# Design review: a minibinder for a gammaproteobacterial PBP domain

The target was a PBP domain-containing protein from a Gammaproteobacteria bacterium: MKTAFNVEMLCKARSFGLLSVILMGLFWQSNVMADVSVIVHSSVAIGSIDAGTLKSIYLGKLRSWPDGAALTVIDQKAGSKIRKKFINEIIGKKEKKFDAYWSRKAFSGKGTPPKNLGNDADVKAWVSRHKGSIGYIDSSMADSSVKVLLIIK

The starting design was an 88-residue minibinder: SNELDEEVKKLSEQIKKDLRKLKKNKSLSDKEKEEIVLEYIYILLKLKQKVEDSGKNSKEALRYIKEAMEEIKKVDKDKKWFKEMLKQ

Modelled complex:
């Protein structure tokens, strides 16, 4: 019994490589960063936005919609994975450098930093209710309550 | 809101104390001091947003934030990098 059990365990151990491949595949899936959707109120007339314009908006260089209405720029919680991805992909900086940029600009009286809200749900709820706002959320959270202008892979 | 006012007071007063120590510090480079100051500014900006978002705009809480911002202006104000930051 003990000898047969040991042989059976050795056979299971030799098959362990296949389990490791499956488990590594599961880990690999969980490590893939989610797509990011840039969202606006559903009434906004434009259908898309390029990354350069989005960068200008989040750096406070572009502060109005094409019709002249003020932009309200919505940001995610500091330290979140989604914020780090957005800032890296759109601004081309680490999060800390982006925060320092706004510290300098705001301290000098030359702009107001993007409004930080807590998470995807908070950002989506705000944007769905406020016509002048632009934000970003995990694409899995996007629905018909908001309009998607850009997806960051 | 009393909890928010107490949080703002506590953090703003701690920042002011840290800024006074930073002013006297002789071992940190100007760049290192600038980075610390920018982090304090960031914290104070987020506290201000939190006070404004509460809908009450507590004058006491905003005063603590303002006092900490004024203390930032005093840190090594004679240094070239502080003068450049203040001009921006």
């Amino acid at each position: 019994m003990k000898t047969a059990f040991n042989v059976e365990m050795l056979c299971k151990a030799r098959s362990f490589g296949l389990l490791s491949v499956i488990l590594m595949g599961l880990f690999w899936q969980s490590n893939v960063m989610a797509d990011v959707s840039v969202i606006v109120h559903s009434s906004v007339a434009i259908g898309s936005i390029d990354a350069g314009t989005l960068k200008s908006i989040y750096l406070g260089k572009l502060r109005s919609w094409p019709d002249g209405a003020a932009l309200t720029v919505i940001d995610q919680k500091a330290g979140s994975k989604i914020r780090k991805k957005f800032i890296n992909e759109i601004i081309g900086k680490k999060e800390k450098k982006f925060d320092a940029y706004w510290s300098r600009k705001a301290f000098s009286g030359k702009g107001t930093p993007p409004k930080n809200l807590g998470n995807d749900a908070d950002v989506k709820a705000w944007v769905s209710r406020h016509k002048g706002s632009i934000g970003y959320i995990d694409s899995s959270m996007a629905d018909s309550s908001v309009k998607v202008l850009l997806i960051i892979k | 809101s009393n909890e928010l006012d107490e949080e703002v007071k506590k953090l703003s007063e701690q920042i002011k104390k840290d800024l006074r120590k930073l002013k006297k510090n002789k071992s940190l480079s100007d760049k290192e001091k600038e980075e610390i100051v920018l982090e304090y500014i960031y914290i104070l900006l987020k506290l201000k947003q939190k006070v404004e978002d509460s809908g009450k705009n507590s004058k006491e809480a905003l005063r603590y934030i303002k006092e900490a911002m004024e203390e930032i202006k005093k840190v090594d104000k004679d240094k070239k990098w502080f003068k450049e930051m203040l001009k921006q």

The site centred on a target helix carrying Lys96, Asp99, Ser103, Arg104, Ala106 and Phe107, followed by a loop bearing Lys115 and Asn116. Binder helix 2 ran along this surface, while helices 3 and 4 gathered around Phe107.

All structures and effects on binding here are a prediction model's estimates, and none was measured. Each trial modified the best design so far, called the template.

## Binder helix 2

Trial 1 combined Leu38→Val and Ile41→Glu. Both original residues rested on the target's Ser103, with Leu38 also against Arg104 and Ile41 against Phe107. Our model suggested that the pair severely hindered recognition of the target. No reliable pose emerged. A shorter branch at 38 or a charge beside the aromatic ring could each have spoiled the fit.

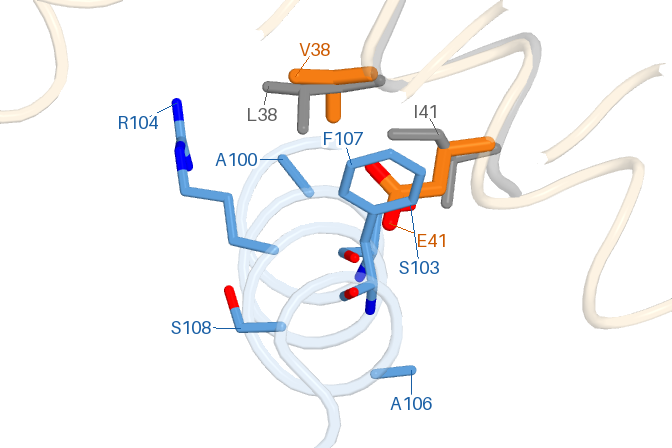
Leu38→Val and Ile41→Glu laid onto the template's pose near Ser103, Arg104 and Phe107, with old side chains gray, new ones orange and target residues blue. These views use one predicted model apiece and draw its polar contacts as dashes; the description keeps to bonds found in a majority of the models.

Trial 2 made Ile41→Thr and Gln49→Asn. Ile41 had touched the target's Ser103 and Phe107, while Gln49 lay against Lys115 and Asn116, hydrogen-bonding to the latter's backbone. Predicted binding was roughly preserved, and the template stayed. The pose differed, however, with Thr41 on the target's Pro66 and Asn49 bonded to the backbone of Arg63. The tie therefore said little about whether these smaller polar residues suited the original site.

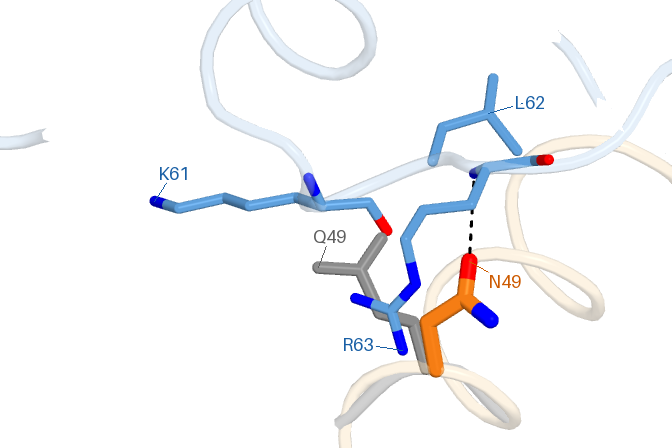
Gln49→Asn near target Lys61, Leu62 and Arg63, with the old binder laid onto the new pose.

Trial 3 made Leu38→Lys, replacing the side chain that lay on the target's Ser103 and Arg104. In our computational screen, this was predicted to weaken binding sharply. The model could not place the binder with confidence. Lysine probably both sacrificed leucine's compact packing and brought a positive charge close to Arg104.

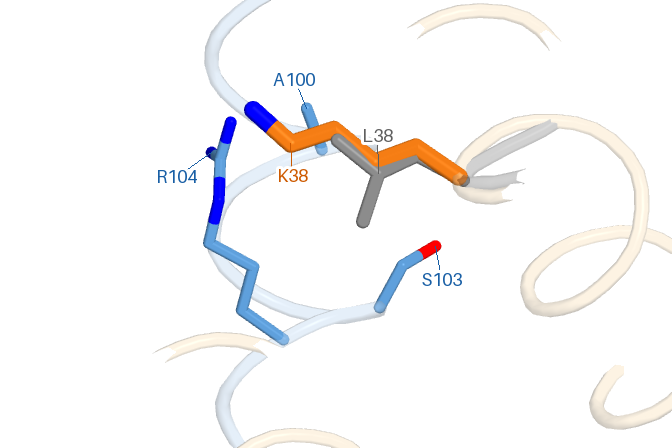
Leu38→Lys laid onto the template's pose beside target Ala100, Ser103 and Arg104.

## Around the target's Phe107

Trial 4 paired Ile41→Val with Leu86→Gln in helix 4. Both original side chains packed against the target's Phe107. Our model suggested that recognition suffered greatly. Val41 still reached Ser103 and Phe107, but Gln86 made no lasting contact, and the binder's Phe82 now met Arg104 and Phe107. Thinner hydrophobic cover for the ring was a plausible cause, though neither change was tested alone.

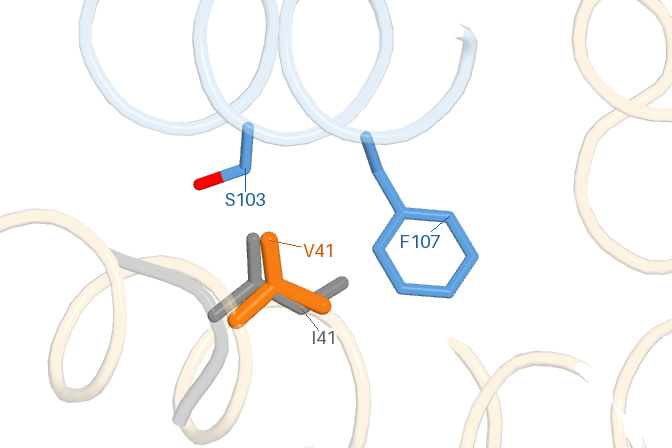
Ile41→Val beside target Ser103 and Phe107.

Trial 5 made Phe82→Met, at a helix 4 position with no consistent target contact in the template. Predicted binding was enhanced, and this mutant became the template. Met82 only grazed the target's Phe107. Its flexible chain may have fitted beside the ring more easily than a rigid phenyl group.

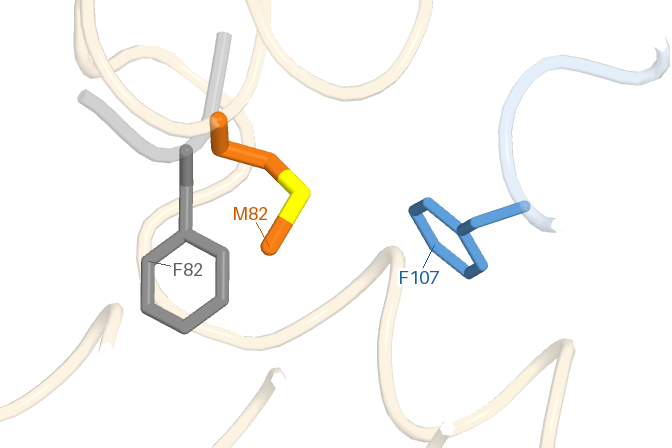
Phe82→Met beside target Phe107.

## The periphery of the interface

Trial 6 combined Gln49→Trp with Lys73→Phe in helix 3. Gln49 had engaged the target's Lys115 and Asn116, and Lys73 had leaned on Phe107. The pair was predicted to weaken binding greatly, and no dependable pose was found. Either bulky ring might have crowded the interface, and tryptophan also removed the amide that had bonded to the loop.

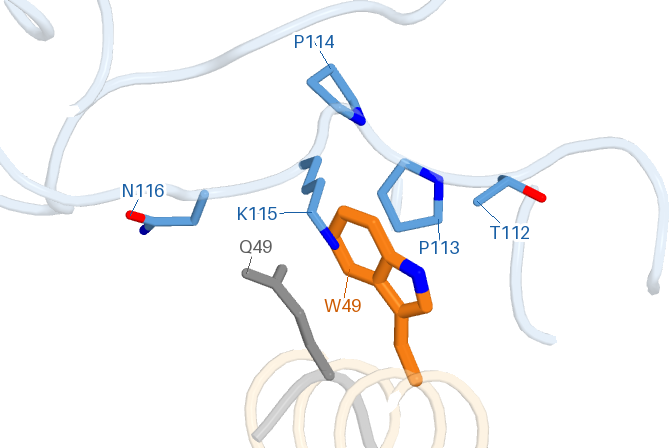
Gln49→Trp beside the target loop from Thr112 to Asn116.

Trial 7 made Glu3→Ser in helix 1, where the glutamate had no steady partner on the target. Our model suggested essentially no effect on recognition, and the change was not kept. Ser3 likewise stayed clear of the target, which probably explained the indifference.

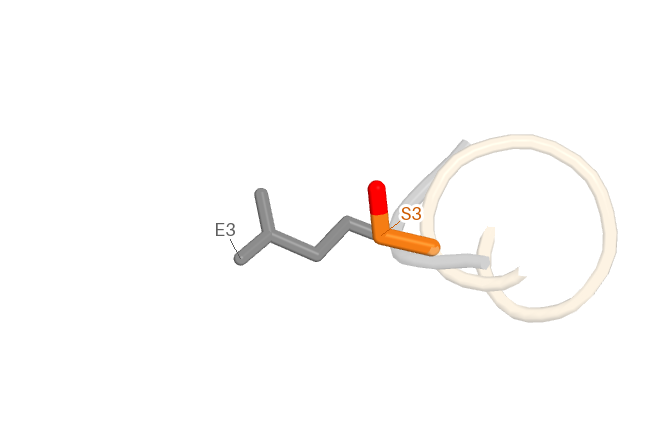
Glu3→Ser, with no target residue near enough to draw.

Trial 8 made Glu39→Ala in helix 2, at a residue salt-bridged to the target's Lys96. Predicted binding was diminished. Ala39 reached nothing on the target, and the binder's Gln49 stopped packing against Asn116. The charge pair seemed to help steady helix 2 in this template.

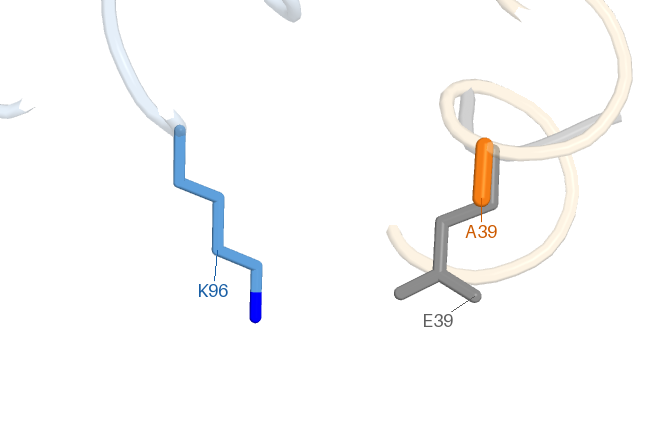
Glu39→Ala beside target Lys96.

Trial 9 made Glu34→Asp, shortening the helix 2 residue that formed a salt bridge with the target's Arg104. In our screen, this was predicted to weaken binding drastically, leaving no trustworthy pose. The charge was unchanged, so lost reach, or aspartate's poorer fit in a helix, was the likelier cause.

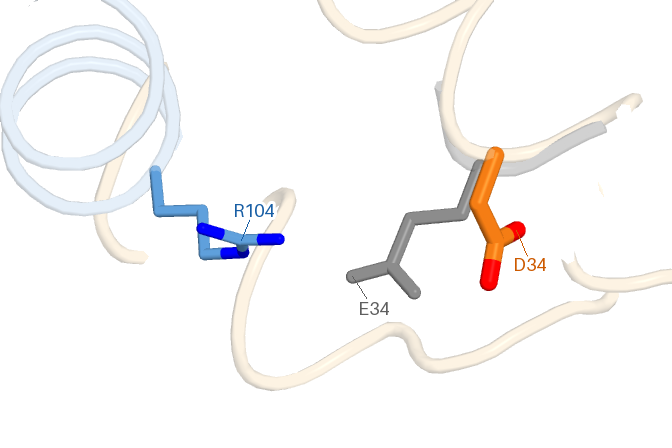
Glu34→Asp laid onto the template's pose beside target Arg104.

## The target loop and binder helix 3

Trial 10 combined Lys46→Met in helix 2 with Ser58→Asn in a binder loop. Lys46 had hydrogen-bonded to the target's Asn116, while Ser58 had no regular contact. Our model suggested enhanced recognition, and both changes entered the template. Met46 packed on the target's Pro113, and Asn58 remained out of contact. The binder's Tyr42 gained hydrogen bonds to Arg83 and Asp99, and Gln49 gained one to the backbone of Pro114. A nonpolar chain against proline may have seated helix 2 better, although a contribution from Asn58 could not be excluded.

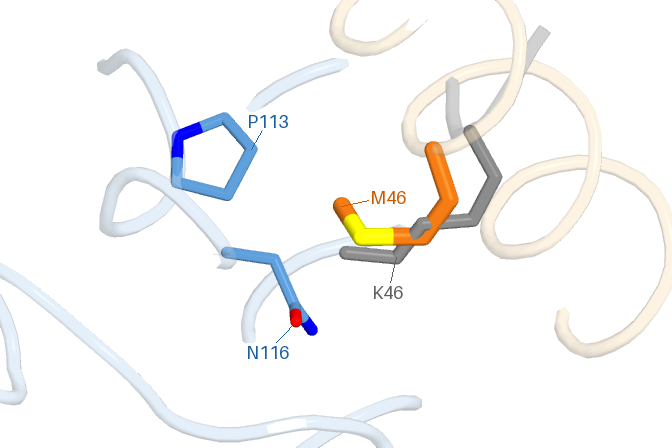
Lys46→Met beside target Pro113 and Asn116.

Trial 11 made Asp76→Phe in helix 3, at a position without a stable target contact. Predicted binding improved, and the mutant became the template. Phe76 made no steady contact either, but the binder's Met82 now packed fully on the target's Phe107, and Met85 reached Arg104. The benefit appeared indirect, perhaps through better packing within the binder that positioned helix 4.

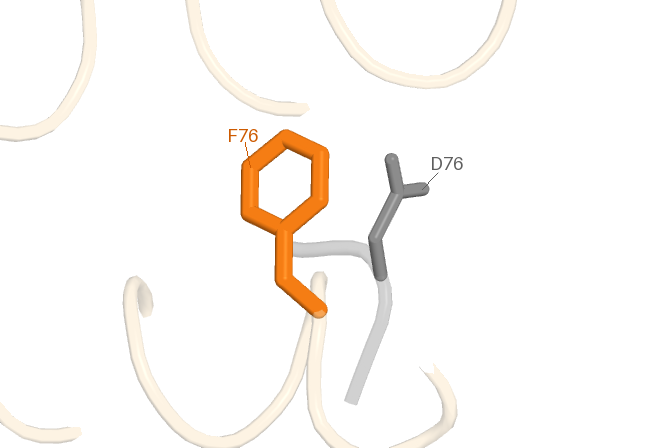
Asp76→Phe, with no target residue within drawing distance.

## Along the length of binder helix 2

Trial 12 paired Glu34→Tyr with Ile41→Phe. Glu34 had bridged to the target's Arg104, and Ile41 had sat on Ser103 and Phe107. The pair was predicted to weaken binding substantially. Tyr34 lay against Arg104 without a salt bridge, and Phe41 added Ala106 to its neighbours. Elsewhere, the binder's Tyr42 lost its bond to Asp99, Met69 left Phe107 and Met85 left Arg104. One or both rings probably displaced the surrounding packing.

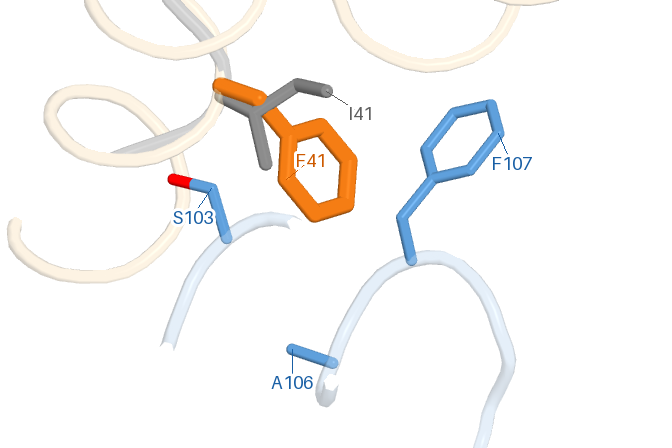
Ile41→Phe near target Ser103, Ala106 and Phe107, with the old binder laid onto the new pose.

Trial 13 made Gln49→Glu, replacing the amide that bonded to the backbone of the target's Pro114 and Asn116. Our model suggested that this hindered recognition. Glu49 packed on Lys115 and Asn116 and kept the Asn116 bond, but the Pro114 bond disappeared, as did the binder's Tyr42 bonds to Arg83 and Asp99. Proline's backbone can only accept a hydrogen bond, so glutamate probably fell short because it lacked glutamine's donor.

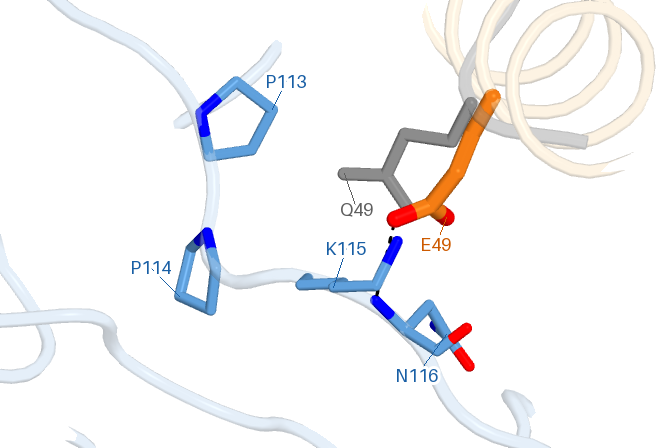
Gln49→Glu beside target Pro113, Pro114, Lys115 and Asn116.

Trial 14 made Glu34→Gln, neutralising the salt-bridge partner of the target's Arg104. Predicted binding was about preserved, and the template stayed. Gln34 merely brushed Arg104, and the binder's Met85 lost contact with that arginine. Set beside the aspartate result, this suggested that length or helix compatibility mattered more here than charge.

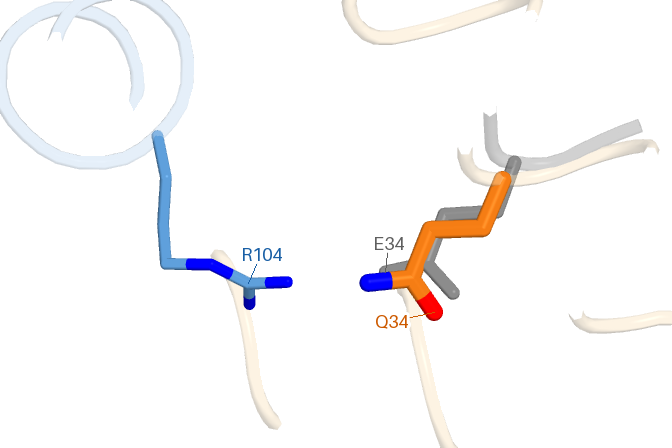
Glu34→Gln beside target Arg104.

Trial 15 made Glu39→Ala on the current template, where Glu39 packed against the target's Lys96 and formed a salt bridge with it. This time, binding was predicted to be nearly unchanged, and the change was not adopted. Ala39 again made no lasting contact. The interactions gained since trial 8 may have made this bridge dispensable.

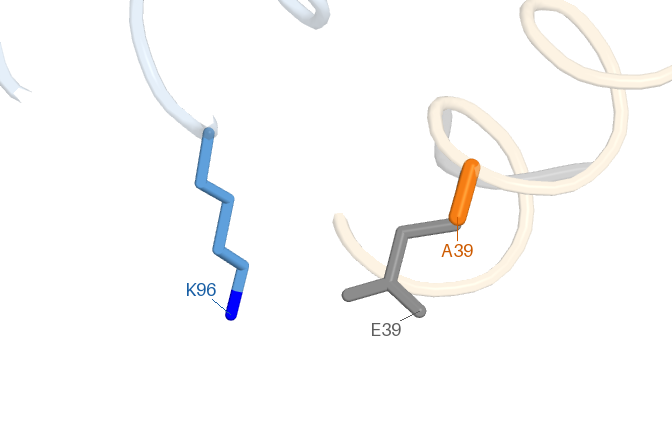
Glu39→Ala beside target Lys96.

## The overall interface

The best design was the template from trial 11, carrying Lys46→Met, Ser58→Asn, Asp76→Phe and Phe82→Met. It was predicted to bind far better than the start, with a confidently modelled interface.

Its sequence was: SNELDEEVKKLSEQIKKDLRKLKKNKSLSDKEKEEIVLEYIYILLMLKQKVEDSGKNNKEALRYIKEAMEEIKKVFKDKKWMKEMLKQ

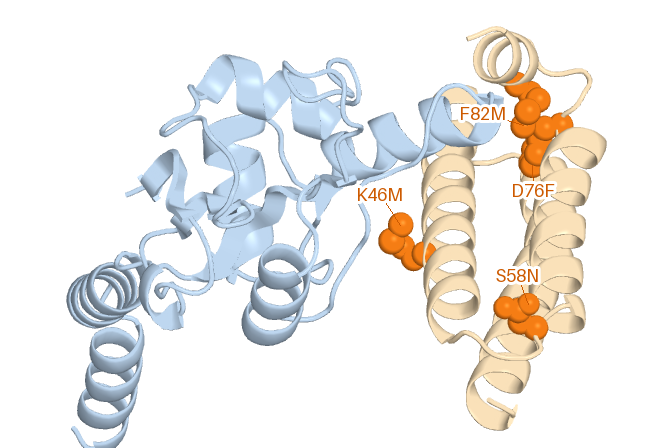
The final complex, with the target pale blue, the binder pale orange and side chains that differ from the start as orange spheres.

The predictions favored a largely aliphatic cradle for the target's Phe107, built from binder Ile41, Met69, Ile72, Met82, Met85, Leu86 and the stem of Lys73, with Phe76 helping indirectly. On helix 2, they favored leucine at 38 against Ala100, Ser103 and Arg104, a long polar residue at 34 near Arg104, and an amide at 49 for the loop backbone. Methionine at 46 appeared to suit Pro113. The salt bridge from Glu39 to Lys96 helped in one template and was optional in another. The binder's Tyr42, Leu45 and Asp53 engaged Arg83 and Asp99, Ala106, and Lys115 respectively, but were never varied.

The clearest changes to avoid, by prediction, were lysine at 38, aspartate at 34 and glutamate at 49. Aromatic rings at 34, 41, 49 and 73, valine at 38, valine or glutamate at 41, and glutamine at 86 also warranted caution, though each was seen only alongside another change.